Scientist: The target is a helix-turn-helix transcriptional regulator from Rothia: MPRKGTGKANRFSELLNEEIKVLMTRQSQTLVSMEEQTGISRNRLSKSVYNSESPLNTNELDQLCKALGAKPSEVVRRAERALQYESFALAAYRSDEPKGADEIFE

The starting nanobody, numbered sequentially along its chain, is: EVQLVESGGGLVQAGGSLRLSCAASGSISPIYGEGWYRQAPGKQRVVVASIFTGDRTIYSNSVKGRFTISRDNAKNTVYLQMNSLKPEDTAVYYCWLLDFDENSYWGQGTQVTVSS

The two are predicted to dock like this:
Amino acid sequence: MPRKGTGKANRFSELLNEEIKVLMTRQSQTLVSMEEQTGISRNRLSKSVYNSESPLNTNELDQLCKALGAKPSEVVRRAERALQYESFALAAYRSDEPKGADEIFE
Amino acid sequence: EVQLVESGGGLVQAGGSLRLSCAASGSISPIYGEGWYRQAPGKQRVVVASIFTGDRTIYSNSVKGRFTISRDNAKNTVYLQMNSLKPEDTAVYYCWLLDFDENSYWGQGTQVTVSS
Repeated sequence: MPRKGTGKANRFSELLNEEIKVLMTRQSQTLVSMEEQTGISRNRLSKSVYNSESPLNTNELDQLCKALGAKPSEVVRRAERALQYESFALAAYRSDEPKGADEIFE
Repeated sequence: EVQLVESGGGLVQAGGSLRLSCAASGSISPIYGEGWYRQAPGKQRVVVASIFTGDRTIYSNSVKGRFTISRDNAKNTVYLQMNSLKPEDTAVYYCWLLDFDENSYWGQGTQVTVSS
């Protein structure tokens, strides 16, 4: 198994973790309730979803999405959109309006 | 719905400082990012500074080292500390907010005028 997949979360993985965190927050899910539904330990959830110290792996993403009633494809799409916002802001300091936000969400 | 209210603009001498505030109110979804843009007369609106989830900050090269963006989550307020102001910083400054529901919001803008 590639060792790189277990290292610190890159920016995309941080954003993916944040999307899961947002879903948990909206549903008033606790670390305890998510552990019960998914089998992912509270410590693991804290290190990934809340603190982004490491990326979620594919199995974990699947289990979390099922528990949250979310499609993995939509979670990934949202993380990609968020990354596009950041990339636009980094690349285009000349925007005549917050086009990054509008262009991405149009 | 979210409302953004800027404050702290005004007239200041070159070399001076201002602190802009942008308070968010209303039914606020989790915030993905916030920031400041500015528009000088006859020019395009451009990025000044942004702060994204995970405390990732981005500054335009023209303000790096002089301006600092920060956030007070308890007050749902983002700040722009503007030091060593130059006449070139004269502009209307707009705050901006993007939430995780892909909604974006703008403030009405606050005038900053830096006299030489």

Colleague: All the structures and binding outcomes here are predicted, and none is measured.

Scientist: What does W96S do in the nanobody's CDR3?

Colleague: It ranks lower than the starting design. Trp96 has no consistent contact with the target, yet with serine the model cannot place the nanobody reliably. Contacts don't explain this, though the large ring may support the nanobody's own structure.

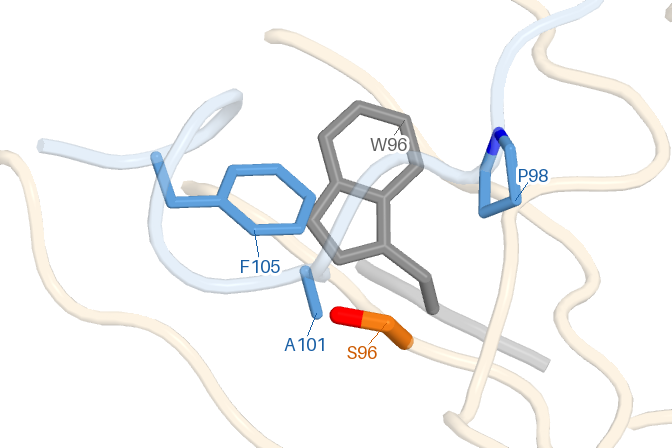
W96S is shown near the target's Pro98, Ala101 and Phe105, with the old side chain gray, the new one orange and target residues blue. Here and below, any dashes link polar atoms that lie close in one sampled model; a bond that most other predictions lack is treated as absent in the text.

Scientist: And R56Y, in CDR2?

Colleague: Predicted binding is improved, and this candidate becomes the parent, the design that carries forward. Arg56 forms a salt bridge with the target's Glu86 but also lies against its positively charged Arg11. Tyrosine packs against both without a charge, so relieving the repulsion probably outweighs losing the bridge.

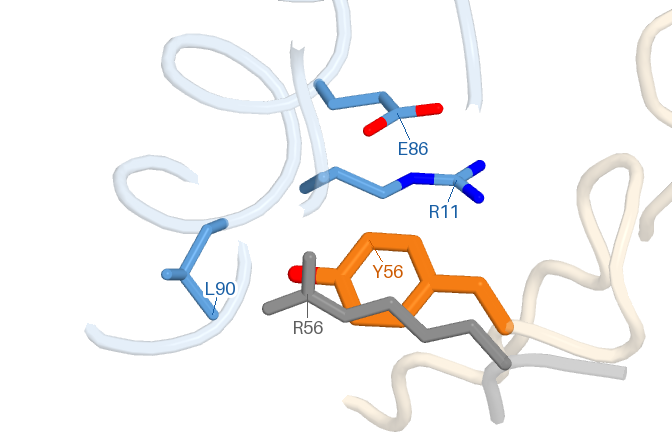
R56Y is shown with the target's Arg11, Glu86 and Leu90.

Scientist: What about I58T, in the same loop?

Colleague: It scores far below the parent. Ile58 rests against the target's Leu90 and Tyr93, and with threonine no dependable binding mode emerges. A smaller, more polar side chain likely covers that hydrophobic patch poorly.

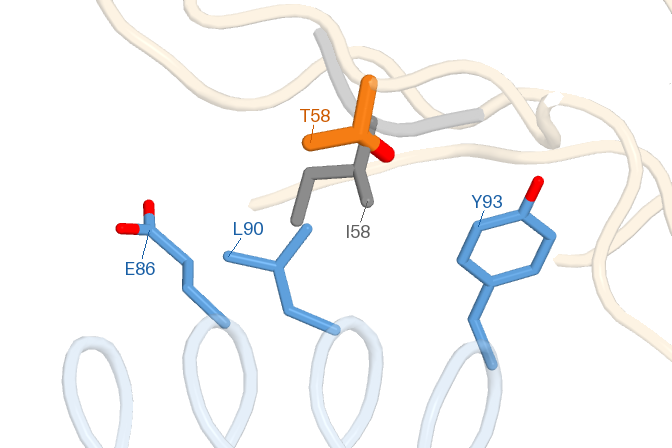
I58T is shown with the target's Glu86, Leu90 and Tyr93.

Scientist: How does F52Y fare, also in CDR2?

Colleague: It is much less likely to bind, by the model. Phe52 lies on the target's Glu86 and Ala89, whereas the tyrosine version has no convincing placement. The only addition is a hydroxyl, which suggests little room beyond the phenyl ring.

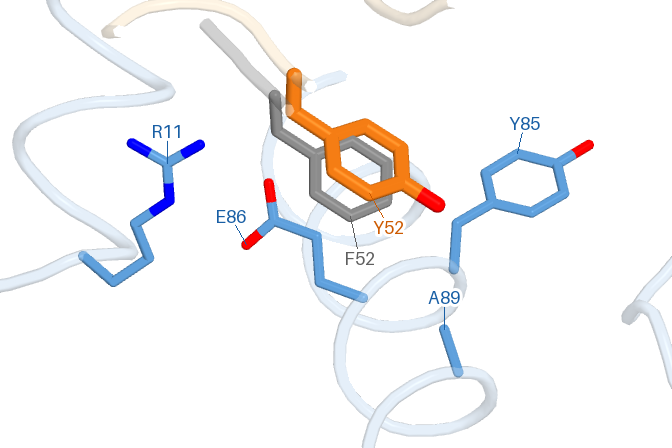
F52Y is shown with the target's Arg11, Tyr85, Glu86 and Ala89.

Scientist: What happens with F100G in CDR3?

Colleague: Predicted binding is greatly reduced. Phe100 packs against the target's Glu18, Glu19 and Val22, and its backbone hydrogen-bonds to Arg78. With glycine, the arrangement of the complex becomes uncertain. The ring probably anchors the loop on that helical surface, and glycine has no side chain to do so.

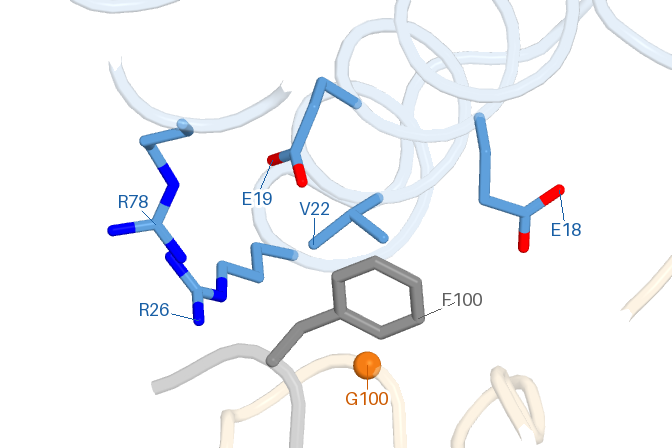
F100G is shown with the target's Glu18, Glu19, Val22, Arg26 and Arg78.

Scientist: And P30S, in CDR1?

Colleague: It scores above the parent and takes its place, now carrying P30S/R56Y. Serine touches the target's Val22 just as proline does, so the local contact doesn't explain the gain. Elsewhere, the nanobody's Ser60 and Asn61 engage the target's Ala92 and its Gln44 meets the target's Gly100, while some packing on Tyr93 and Ala101 goes. Removing proline's backbone constraint may let the nanobody settle differently.

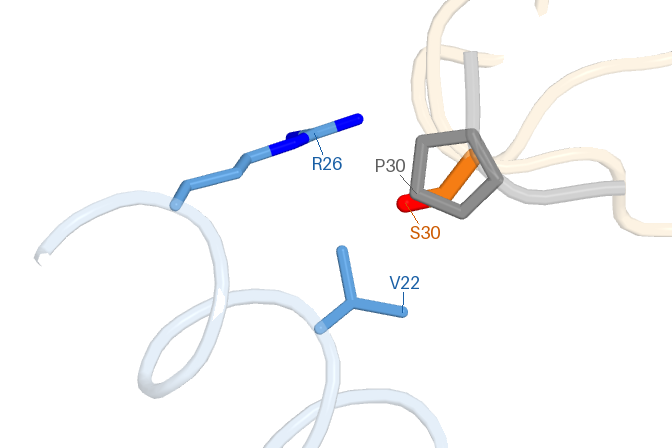
P30S is shown with the target's Val22 and Arg26.

Scientist: Back at the nanobody's position 56, what does Y56P do?

Colleague: That candidate ranks far lower. Tyr56 covers the target's Arg11 and Glu86, and with proline the model finds no trustworthy fit. Proline lacks the reach of either tyrosine or arginine, and it may also distort CDR2.

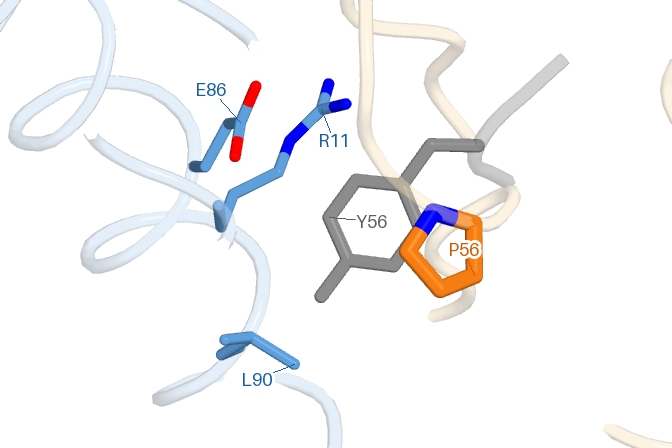
Y56P is overlaid on the parent's pose, with the target's Arg11, Glu86 and Leu90.

Scientist: How about Y59K, further along CDR2?

Colleague: Predicted binding is reduced. Tyr59 only grazes the target's Ala92 and Tyr93, and lysine just brushes Tyr93. The nanobody's Ser30 also loses contact with the target's Val22, as does Ser60 with Ala92. The effect may be indirect, with the tyrosine helping to position its neighbors.

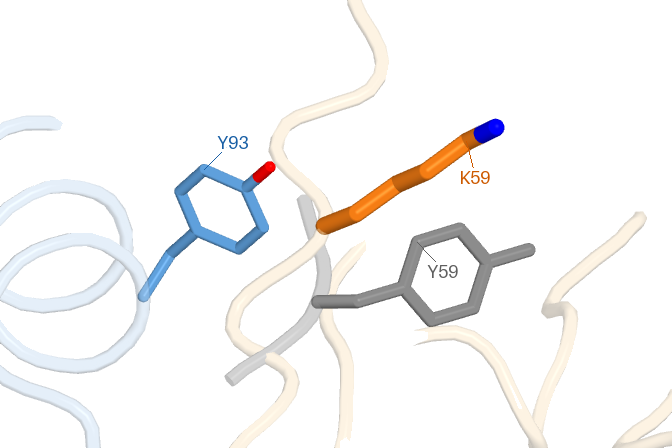
Y59K is shown with the target's Tyr93.

Scientist: What comes of E102W in CDR3?

Colleague: Predicted binding is essentially unchanged, so the parent keeps Glu102. That glutamate forms a salt bridge with the target's Arg77 but sits near the like-charged Glu74. Tryptophan instead packs on the target's Arg81, Ala82 and Tyr85, while the nanobody's Phe52 loses its contacts with Glu86 and Ala89. Gains and losses appear to cancel.

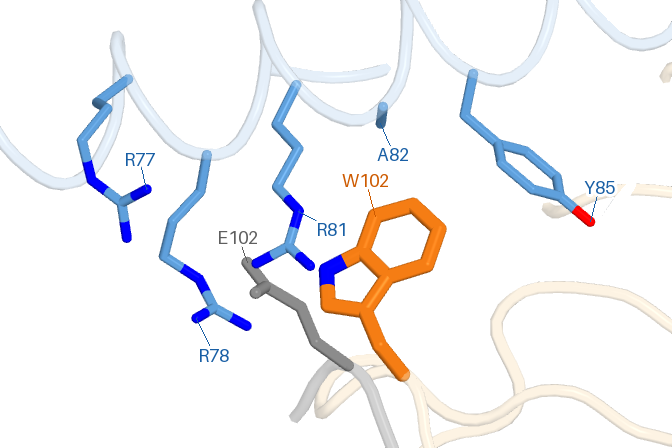
E102W is shown with the target's Arg77, Arg78, Arg81, Ala82 and Tyr85.

Scientist: And F100S, in that loop too?

Colleague: It scores far below the parent. As with glycine, there is no reliable model of the complex. A small polar side chain presumably cannot replace the ring's packing on the target's Glu18, Glu19 and Val22.

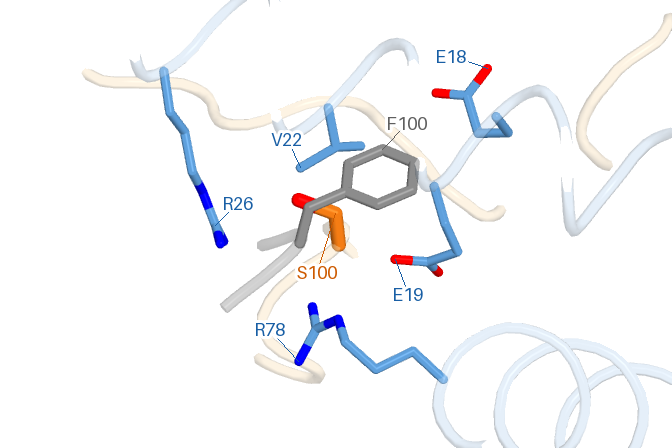
F100S is shown with the target's Glu18, Glu19, Val22, Arg26 and Arg78.

Scientist: What does S50D do in CDR2?

Colleague: The model rates it less likely to bind. Ser50 hardly reaches the target's Ala89, while aspartate gains hydrogen bonding to its Tyr93. However, the nanobody's framework residues Tyr37, Gln44 and Arg45 lose contacts with the target's Phe105, Gly100 and Ala101, respectively. Those losses, perhaps with the cost of partly burying a charge, may outweigh the new bonding.

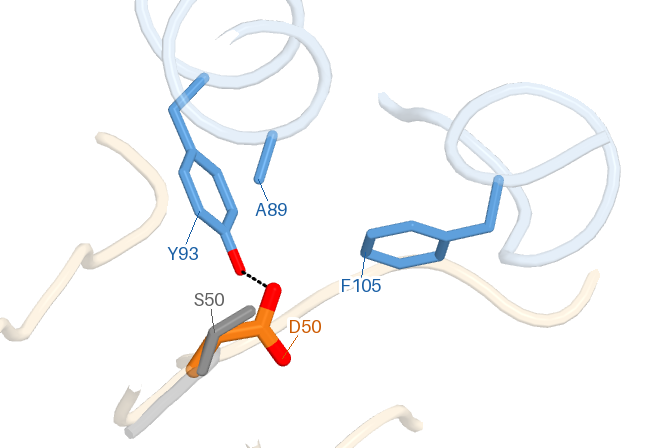
S50D is shown with the target's Ala89, Tyr93 and Phe105.

Scientist: How does Y32V do in CDR1?

Colleague: It ranks much lower than the parent. Tyr32 packs against the target's Leu15, Ala82 and Glu86, and hydrogen-bonds to Glu86 and the backbone of Ala82. Valine keeps only the packing on Ala82. This site seems to need both tyrosine's reach between helices and its polar tip.

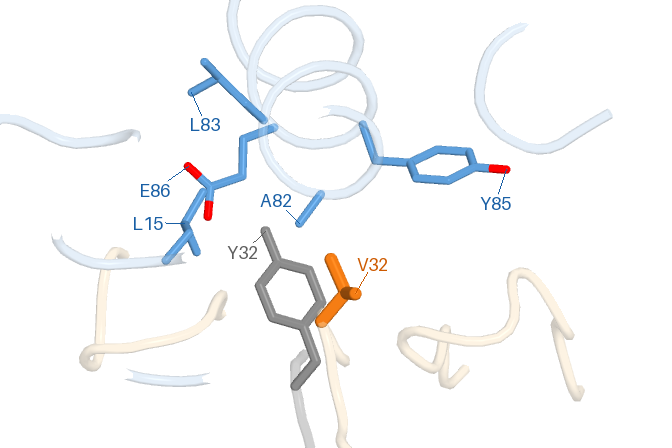
Y32V is shown with the target's Leu15, Ala82, Leu83, Tyr85 and Glu86.

Scientist: What about G54L in CDR2?

Colleague: It ranks higher and becomes the parent, with P30S/G54L/R56Y. Gly54 makes no lasting contact, whereas leucine lies against the target's Glu14 and Glu18. Glutamates have nonpolar stems that leucine can cover. That added packing likely accounts for the gain, even though the nanobody's Asn61 loses its backbone hydrogen bond to the target's Ala92.

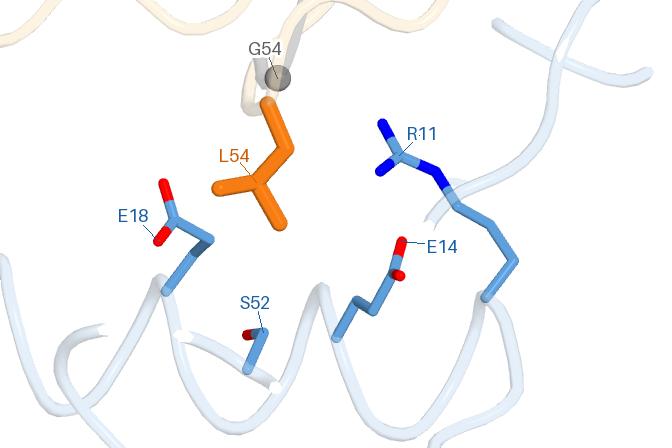
G54L is shown with the target's Arg11, Glu14, Glu18 and Ser52.

Scientist: And S30I, in CDR1?

Colleague: It scores about level with the parent, so Ser30 stays. Isoleucine keeps the contact with the target's Val22 and adds Thr25, while the nanobody's Tyr37 loses touch with the target's Phe105. With serine and isoleucine doing similarly, the earlier gain probably owes more to removing proline than to serine itself.

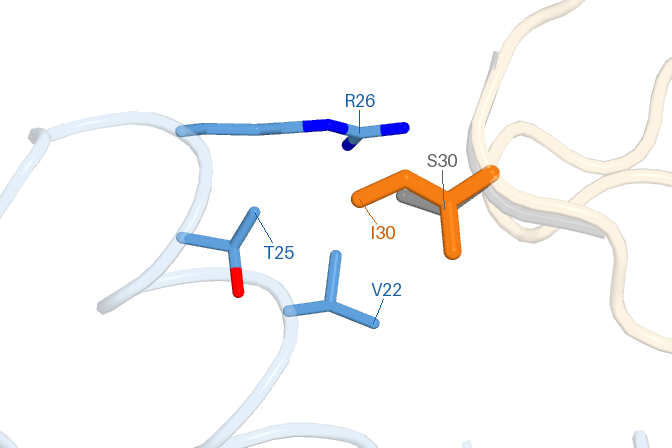
S30I is shown with the target's Val22, Thr25 and Arg26.

Scientist: What happens with F52W in CDR2?

Colleague: Predicted binding is sharply reduced. In this parent, Phe52 contacts the target's Tyr85, Glu86 and Ala89. Tryptophan keeps Tyr85 and Glu86 but loses Ala89, as does the nanobody's Ile58. Together with the tyrosine result, this suggests a snug site that resists anything larger than phenylalanine.

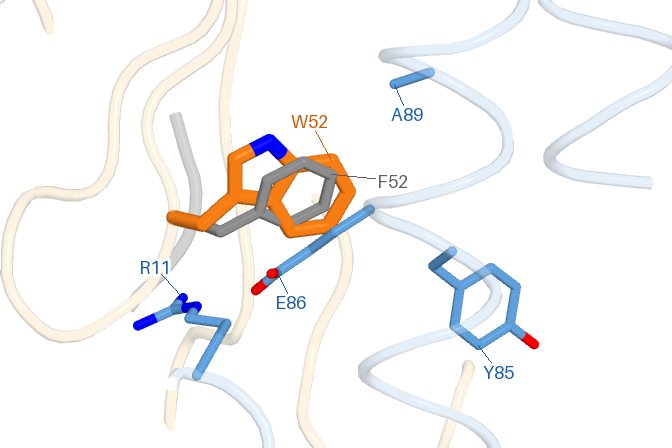
F52W is shown with the target's Arg11, Tyr85, Glu86 and Ala89.

Scientist: How does F100P fare in CDR3?

Colleague: By the model, it is far less likely to bind. Proline still touches the target's Val22, but the packing on Glu18 and Glu19 and the backbone hydrogen bond to Arg78 disappear. The nanobody shifts, and its Tyr32 trades hydrogen bonds with the target's Ala82 and Glu86 for contact with Glu19. Like glycine and serine, proline seems too small to stand in for the ring.

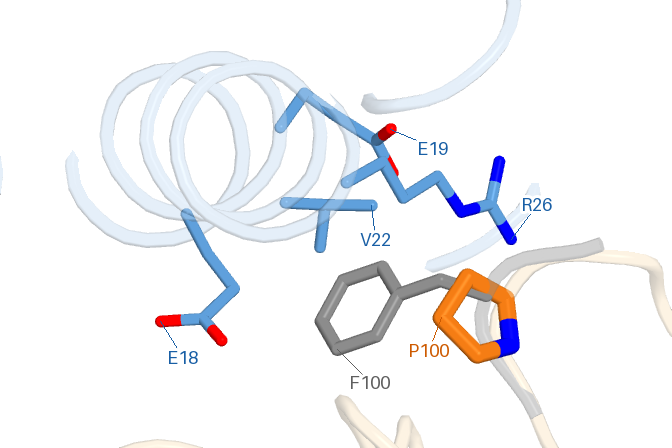
F100P is shown with the target's Glu18, Glu19, Val22 and Arg26.

Scientist: And T53Y, in CDR2?

Colleague: It scores far below the parent. Thr53 packs against and hydrogen-bonds to the target's Glu18, and its backbone bonds to Arg11. With tyrosine, the model cannot settle on a placement. The bulky ring probably doesn't fit where threonine holds its hydroxyl close to the helix.

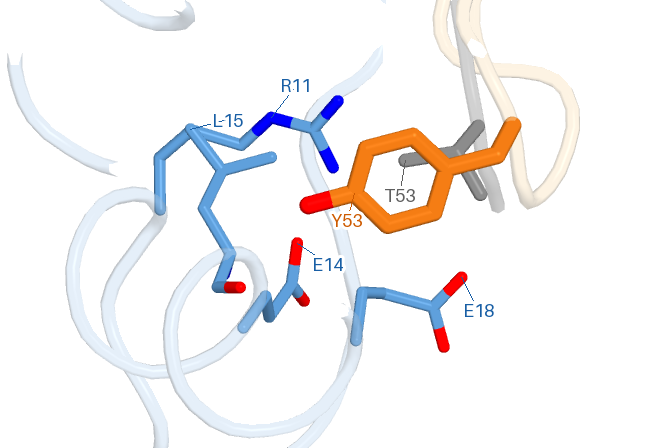
T53Y is overlaid on the parent's pose, with the target's Arg11, Glu14, Leu15 and Glu18.

Scientist: Which design comes out best overall?

Colleague: The one carrying P30S/G54L/R56Y. It ranks far higher than the start, with moderate confidence in its predicted interface. Its sequence is: EVQLVESGGGLVQAGGSLRLSCAASGSISSIYGEGWYRQAPGKQRVVVASIFTLDYTIYSNSVKGRFTISRDNAKNTVYLQMNSLKPEDTAVYYCWLLDFDENSYWGQGTQVTVSS

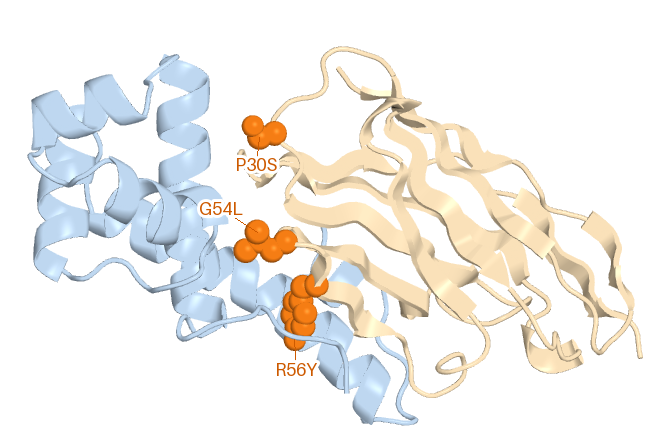
The whole final complex is shown with the target pale blue, the nanobody pale orange and the side chains that differ from the start as orange spheres.

Scientist: So what does this target want from a binder?

Colleague: The predictions favor closely fitted packing on its helices. The nanobody's Phe100 covers the target's Glu18, Glu19 and Val22, while its Tyr32 reaches between Leu15, Ala82 and Glu86 and adds hydrogen bonds. In CDR2, they favor phenylalanine at 52 and hydrophobic isoleucine at 58 around the target's Ala89, and compact, hydrogen-bonding threonine at 53 against its Glu18. Leucine at 54 suits the target's glutamate stems, and neutral tyrosine at 56 suits the mixed charges of its Arg11 and Glu86.

The nanobody's Trp96 and Tyr59 look worth keeping despite their limited contacts. Its position 30 accepts serine or isoleucine, and 102 accepts glutamate or tryptophan. The predictions disfavor shrinking its side chains at 32, 58 or 100, enlarging those at 52 or 53, placing proline at 30, 56 or 100, and putting aspartate at 50 or a positive charge beside the target's Arg11.